The target is a cupin from Bifidobacterium breve, possibly a single domain of the full protein. The site lies across strands and loops, and mixes aromatic and aliphatic side chains with many acidic ones.

Target sequence: MPVSPIISRYDGEGLQAGYRNDKWVVCIKNWKPDNDLDGLKHLEIHHQTDEQFILISGKAILITAEITEDNGFDLKLTKLEPGVLYTVPVDGWFFTILEKETKMMIIQDSGCTAENSEYRDLNEAELNLIRAQTRELFS

The starting design is a helical minibinder of 67 residues: LQERVRELADKMAKLVKGAPKWVRRMVQRLRNATDPRARRRIALNLLYISPRYGPDFERYAKEVLRL

This is the structural model for those sequences.
Amino acid sequence: MPVSPIISRYDGEGLQAGYRNDKWVVCIKNWKPDNDLDGLKHLEIHHQTDEQFILISGKAILITAEITEDNGFDLKLTKLEPGVLYTVPVDGWFFTILEKETKMMIIQDSGCTAENSEYRDLNEAELNLIRAQTRELFS
Amino acid sequence: LQERVRELADKMAKLVKGAPKWVRRMVQRLRNATDPRARRRIALNLLYISPRYGPDFERYAKEVLRL
């Protein structure tokens, strides 16, 4: 007898796990206020997983960063292309900016938890730089 | 260069025995890092968390960055 596919669908705000096993989780990610340019507050780091980003529809920026010796961020913004795979390796700082109605897929290790992840607030200079570059990239 | 990184990482590991698993794993990743860019990124993250683990830990992270 043929095996039916496991089907997962999510059209709400933010991130929802679509499929999980003991190795990886595949998440559906939509826009939420924290991922809006005006709502941007912080970057995040995962200490136990790489994170994969695949834009399905809409527009998104992947922010990546490295901590500097003077405890700042050295920032890079990448405009995602639909259907392209982007990987942030373990212990890379990152966040995403989404337009409304953007949909992405996220893949990571199923052992990723809040306890092995951190957030760091962006300062005003960093926020202003990201806002200016995002407006340019989305124009 | 790699032997010195391992020596520094081993010193750091002794200072974080009671730390969360991910902290200990990060020190181990530093110890095993062979790509200079990956090593620098890990050392900078260890420097970022170093106030939690004392001035010797901070010094060792900075020493890695100077290599």

Nothing here is measured in a lab: every structure and every effect is a computed prediction.

At the start, the binder's helix 2 presents W22, M26 and R29 to a patch around target H47, D91 and N116. Its helix 3 brings L44, N45, Y48 and R52 to a neighbouring patch around target I67, W93 and E118. Each mutant is built on the running best and compared with it.

## Mutant 1: W22Y/L44K

W22Y/L44K is expected to hurt badly. Binder W22 lies against target H47, N116 and E118 and hydrogen-bonds to the E115 backbone, while binder L44 covers target E66, I67 and E69. The mutant cannot be placed reliably, and either substitution could be responsible.

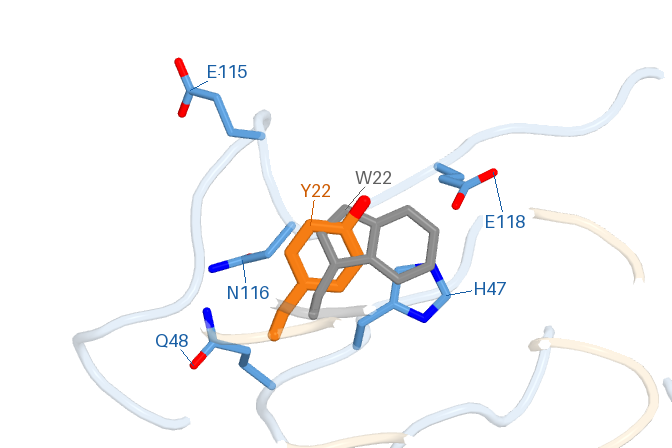
W22Y near target H47, Q48, E115, N116 and E118, with the old side chain gray, the new one orange and target residues blue. In every panel, a dashed line is a polar contact in that particular model; only those that persist from model to model count as bonds in the text.

## Mutant 2: R25E/L44T

With R25E/L44T, a large loss is expected. Binder R25, on helix 2, only grazes target Q48. Threonine is shorter and more polar than leucine and may cover target I67 poorly, but no dependable pose emerges to check this.

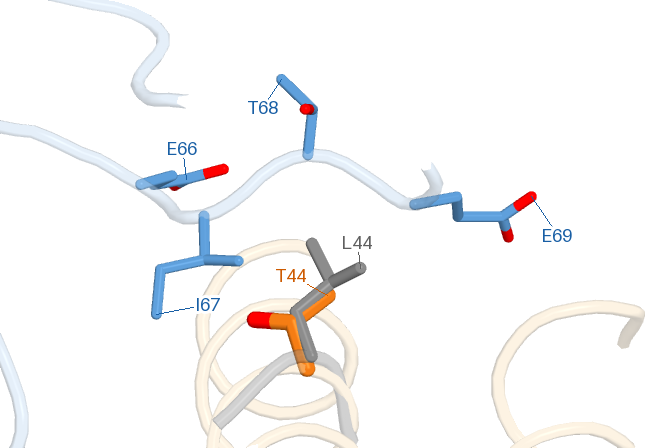
L44T beside target E66, I67, T68 and E69.

## Mutant 3: R40E/L44R

R40E/L44R is expected to hurt. Binder R40, on helix 3, brushes target E66, so glutamate there may be repelled. Arginine at 44 could suit the nearby acids but gives up leucine's nonpolar surface. The placement is uncertain, and the starting design remains the running best.

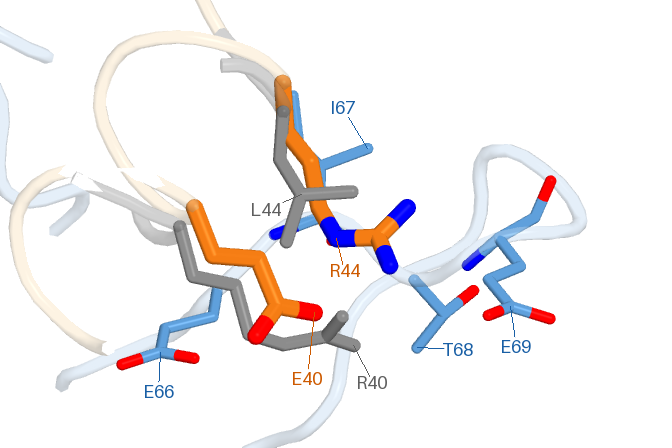
L44R and R40E with target E66, I67, T68 and E69.

## Mutant 4: K21E/R25L

K21E/R25L is expected to help and becomes the running best. Where binder R25 only skims target Q48, L25 rests against it. Binder K21 has no lasting contact, and E21 just reaches the same glutamine. Leucine's closer fit is a plausible cause, though the substitutions are not tested separately.

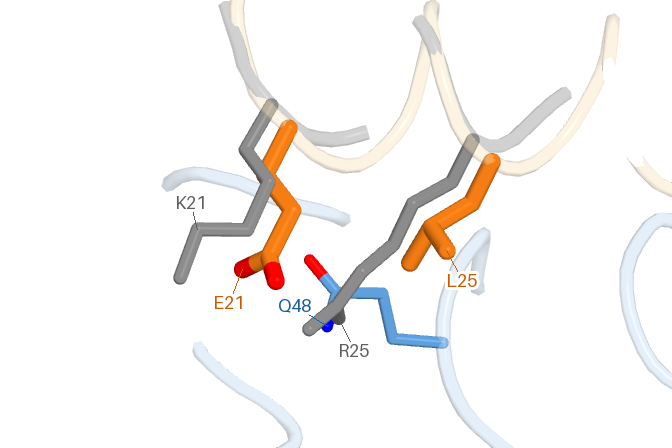
R25L and K21E next to target Q48.

## Mutant 5: W22F/P55D

W22F/P55D is expected to hurt considerably. Binder F22 keeps tryptophan's contacts with target H47, Q48 and N116 but loses E118, and binder L44 slips off target E66. The smaller ring may fill the space less well. Position 55, on helix 4, stays clear of the target, although replacing proline could affect the binder's shape.

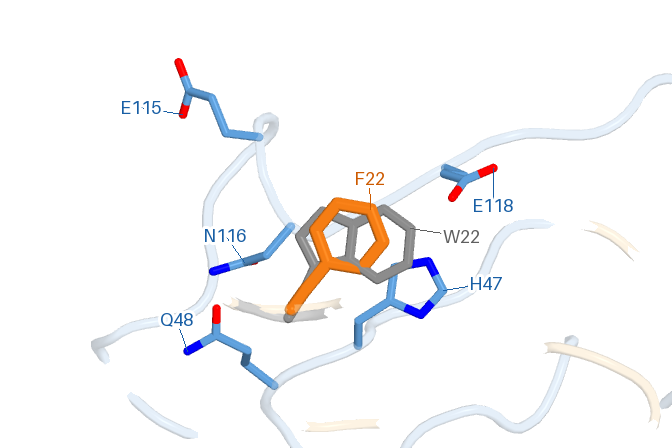
W22F among target H47, Q48, E115, N116 and E118.

## Mutant 6: R29E/R40K

A steep drop is expected from R29E/R40K, which leaves no trustworthy pose. Binder R29 forms a salt bridge with target D91, hydrogen-bonds to the H47 backbone and leans on V90; binder R40 now pairs with target E69. Lysine keeps its charge, so the likelier problem is glutamate facing target D91.

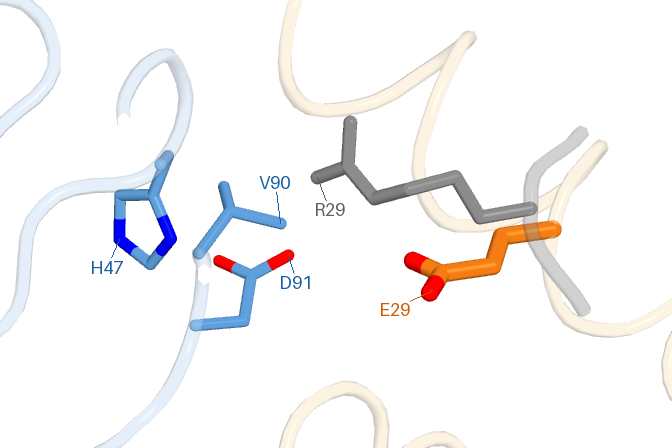
R29E with target H47, V90 and D91.

## Mutant 7: R41K/R52M

R41K/R52M is expected to hurt. On helix 3, binder R41 only brushes target E66, whereas K41 hydrogen-bonds to the target V90 backbone. Binder M52, however, loses arginine's salt bridge to target E118 and finds no replacement. The lost charge pair probably outweighs the new bond.

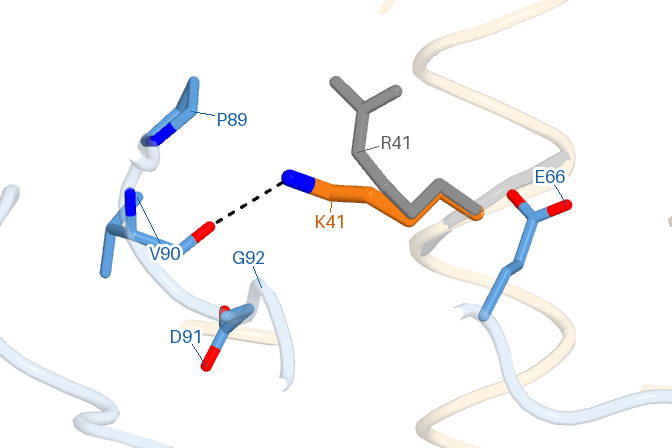
R41K near target E66, P89, V90, D91 and G92.

## Mutant 8: R52E/L65M

The pair R52E/L65M is expected to hurt severely, and its position on the target is unresolved. Reversing the charge at binder 52 would turn attraction to target E118 into repulsion. Binder L65, on helix 4, lies against target E69; methionine seems the milder change.

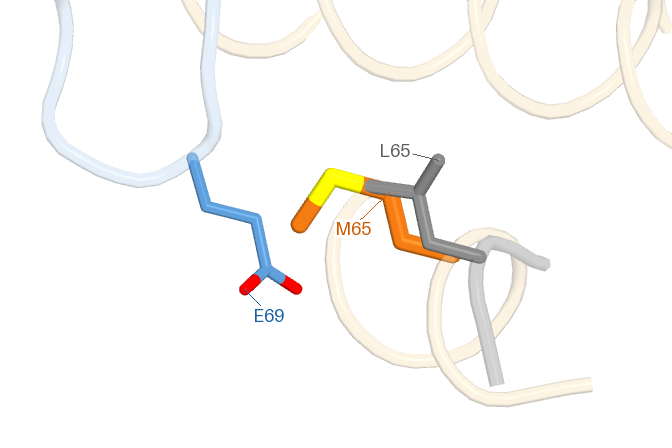
L65M beside target E69.

## Mutant 9: W22E/Y48Q

W22E/Y48Q is expected to do great harm, with no reliable complex predicted. Binder Y48 nestles against target I67, W93 and R120, and glutamine lacks its broad ring. Binder E22 likewise loses a ring and would bring negative charge near target E118.

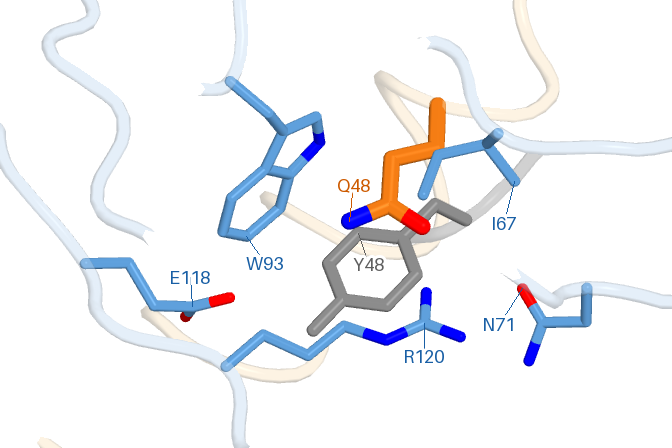
Y48Q with target I67, N71, W93, E118 and R120.

## Mutant 10: W22Y

W22Y alone is expected to hurt badly. Binder W22 spans target H47, Q48, N116 and E118, while the tyrosine version cannot be positioned with confidence. This isolates position 22: being aromatic is not enough, and the size and shape of tryptophan's fused rings appear to matter.

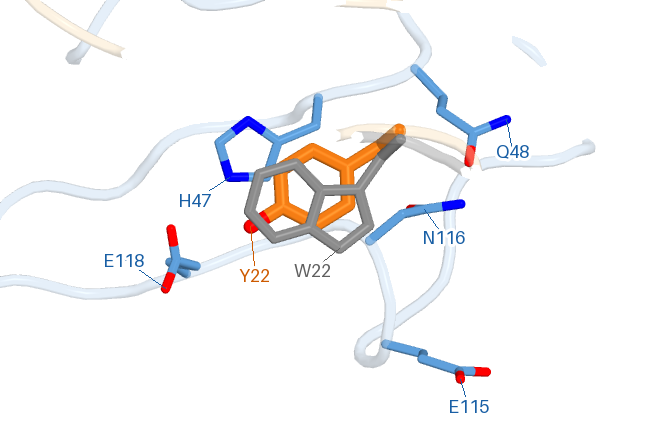
W22Y laid onto the earlier design's pose, with target H47, Q48, E115, N116 and E118.

## Mutant 11: L25I/L47I

L25I/L47I is expected to hurt. Binder I25 only grazes target Q48, which leucine meets closely, and binder I47, on helix 3, loses leucine's faint touch on target E69. Isoleucine branches nearer the backbone, which may reduce its reach and suits helices less well.

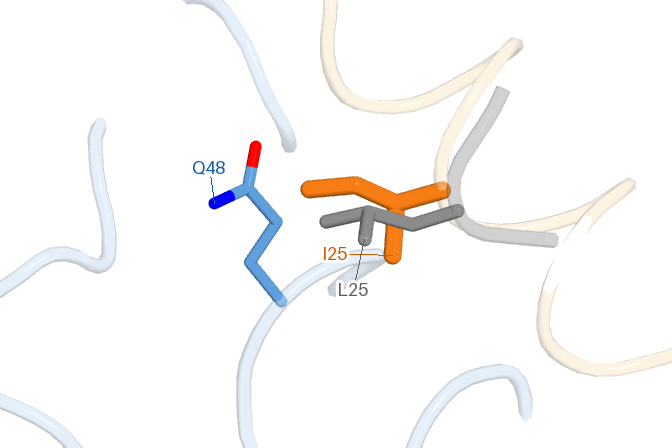
L25I next to target Q48.

## Mutant 12: A38V/E58K

A38V/E58K is expected to help, so it is carried forward with K21E/R25L. Neither binder position, 38 on helix 3 or 58 on helix 4, holds a contact before or after, though binder L47 now settles against target E69. The contacts do not really explain the gain; added positive charge may suit this acidic site.

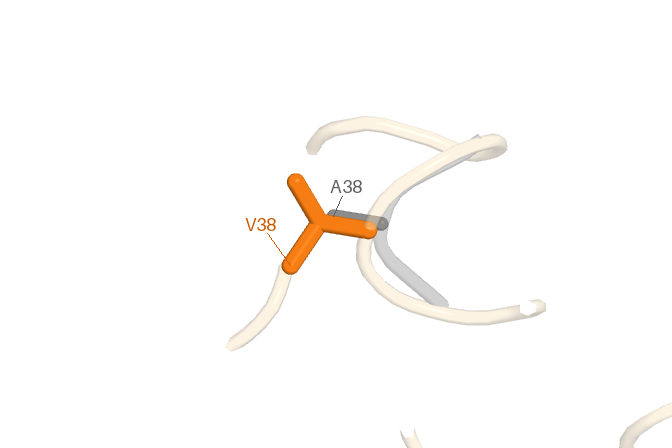
A38V, with no target residue close enough to be drawn.

## Mutant 13: R41W/R52Y

For R41W/R52Y, the expectation is a heavy loss. In the running best, binder R41 lies along target P89 and hydrogen-bonds to the V90 backbone, and binder R52 pairs with target E118. Bulky neutral rings probably replace these long cations poorly, but the pose is too uncertain to say.

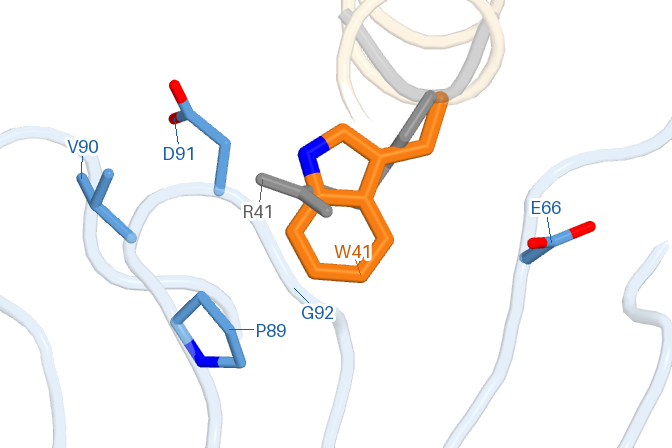
R41W near target E66, P89, V90, D91 and G92.

## Mutant 14: M26Y/Y48Q

M26Y/Y48Q is expected to hurt greatly and yields no convincing placement. Binder M26 fits against target H47 and D91, where a rigid tyrosine might crowd. Binder Q48 again removes the ring from target I67, W93 and R120, though neither mutant containing it isolates that effect.

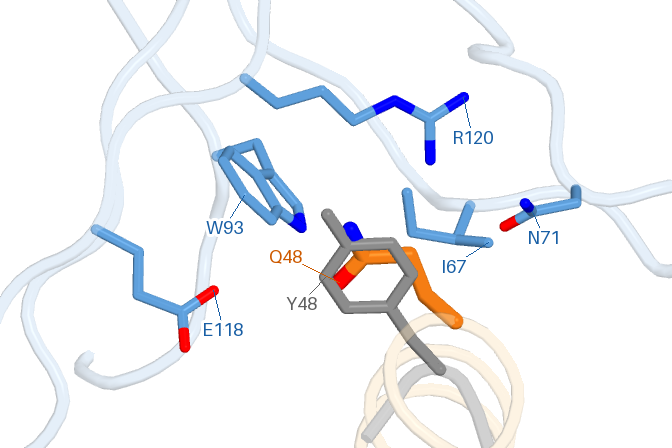
Y48Q among target I67, N71, W93, E118 and R120.

## Mutant 15: R29Y/N45Y

R29Y/N45Y is expected to hurt sharply. Binder Y29 loses arginine's hold on target H47, V90 and D91. Binder N45 hydrogen-bonds to target W93 and the D91 backbone; Y45 instead bonds to H47 and E118.

Binder R40 gains a salt bridge to target E69, but binder W22 and L25 leave target Q48, and W22 loses its bond to the target E115 backbone. The new contacts seem to come at the cost of helix 2's fit.

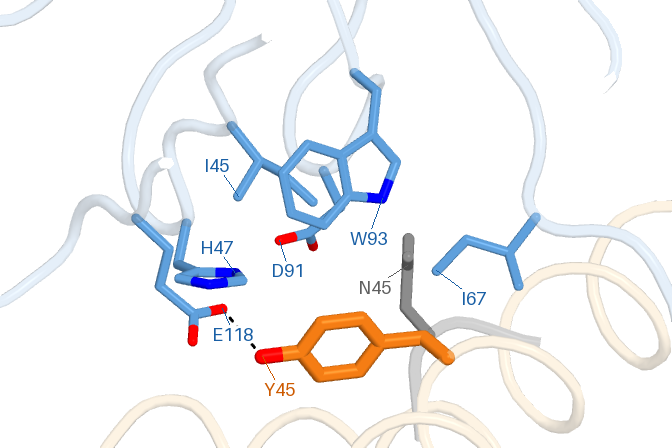
N45Y with target I45, H47, I67, D91, W93 and E118.

## Mutant 16: W22T/R41I

Major harm is expected from W22T/R41I, for which no clear pose is found. Threonine is too small to match binder W22's spread across target H47, Q48, N116 and E118. Isoleucine's side chain cannot supply binder R41's hydrogen bond to the target V90 backbone.

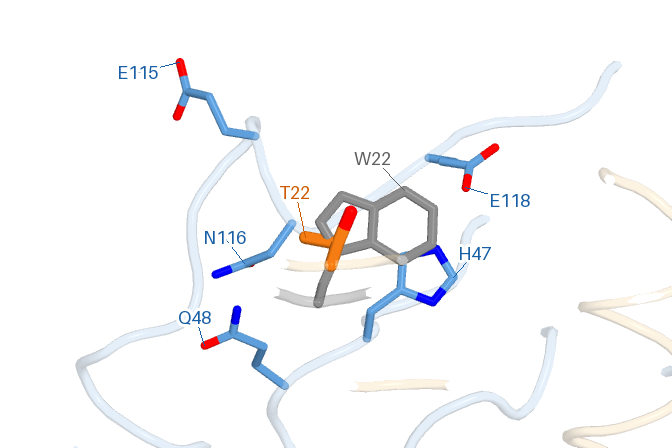
W22T near target H47, Q48, E115, N116 and E118.

## Mutant 17: I42V

I42V is expected to help and joins the running best. Binder I42, on helix 3, has no lasting target contact; V42 lightly touches target D91, and neighbouring binder R41 now rests against D91 too. Trimming one methyl group may let the helix sit closer to this loop.

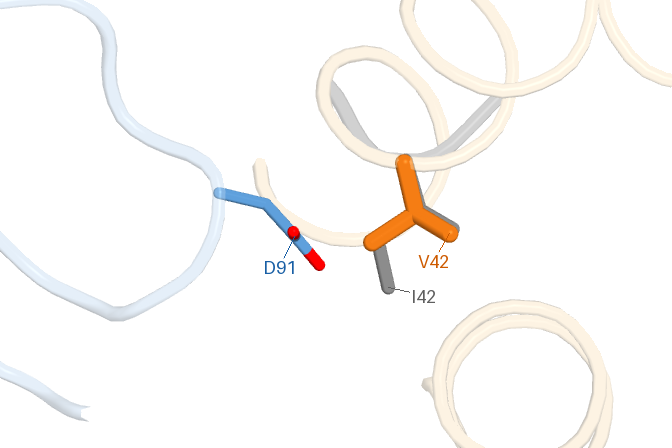
I42V beside target D91.

## Mutant 18: Y48W

Y48W is expected to hurt. Binder W48 keeps target I67 and W93, trades R120 for E118 and adds a hydrogen bond to N71. Meanwhile, binder R41 loses target D91 and its bond to the V90 backbone. The larger ring may shift helix 3, costing more than it gains.

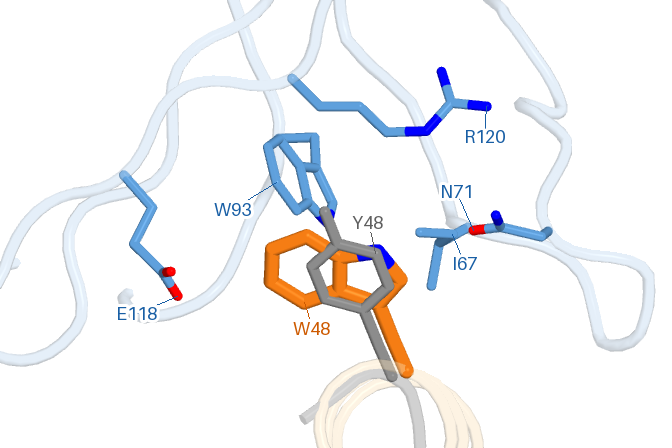
Y48W with target I67, N71, W93, E118 and R120.

## The resulting design

The overall best is mutant 17, carrying K21E/R25L/A38V/I42V/E58K. It is predicted to be far better than the start, with a confidently modelled interface.

Final sequence: LQERVRELADKMAKLVKGAPEWVRLMVQRLRNATDPRVRRRVALNLLYISPRYGPDFKRYAKEVLRL

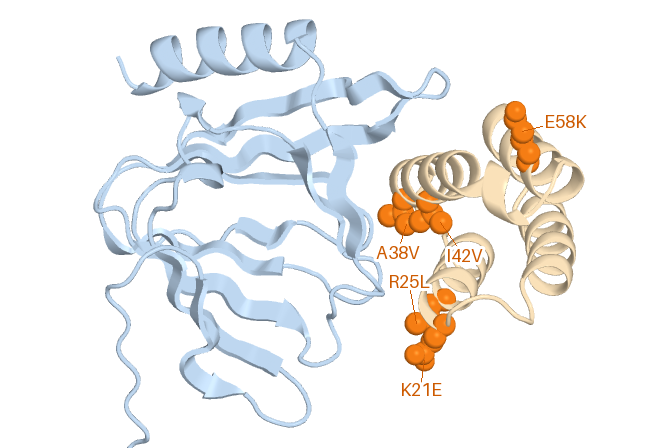
The final complex, with the target pale blue, the binder pale orange and side chains that differ from the start as orange spheres.

## What this target wants

The predictions favor tryptophan at binder 22, against target H47, Q48 and N116, and tyrosine at binder 48, against target I67, W93 and R120. These have the clearest support, since a single swap to another aromatic is expected to hurt at each.

Around them, they favor positive side chains facing the target's acids. In the final model, binder R29 pairs with target D91, R52 with E118, R40 with E66 and R66 with E69, while binder R41 follows the target's P89–D91 loop. Binder N45 supplies compact hydrogen bonding to target D91 and W93. Nonpolar side chains complete the fit: binder L25 on target Q48, M26 on H47 and D91, L44 on E66, and L47 and L65 on E69. Valine is preferred to isoleucine at binder 42.

The predictions argue against replacing either aromatic, putting acids at binder 29, 40 or 52, making 44 polar, or adding bulky rings at 26, 41 or 45. Apart from the aromatics, these warnings rest on paired substitutions and are less certain.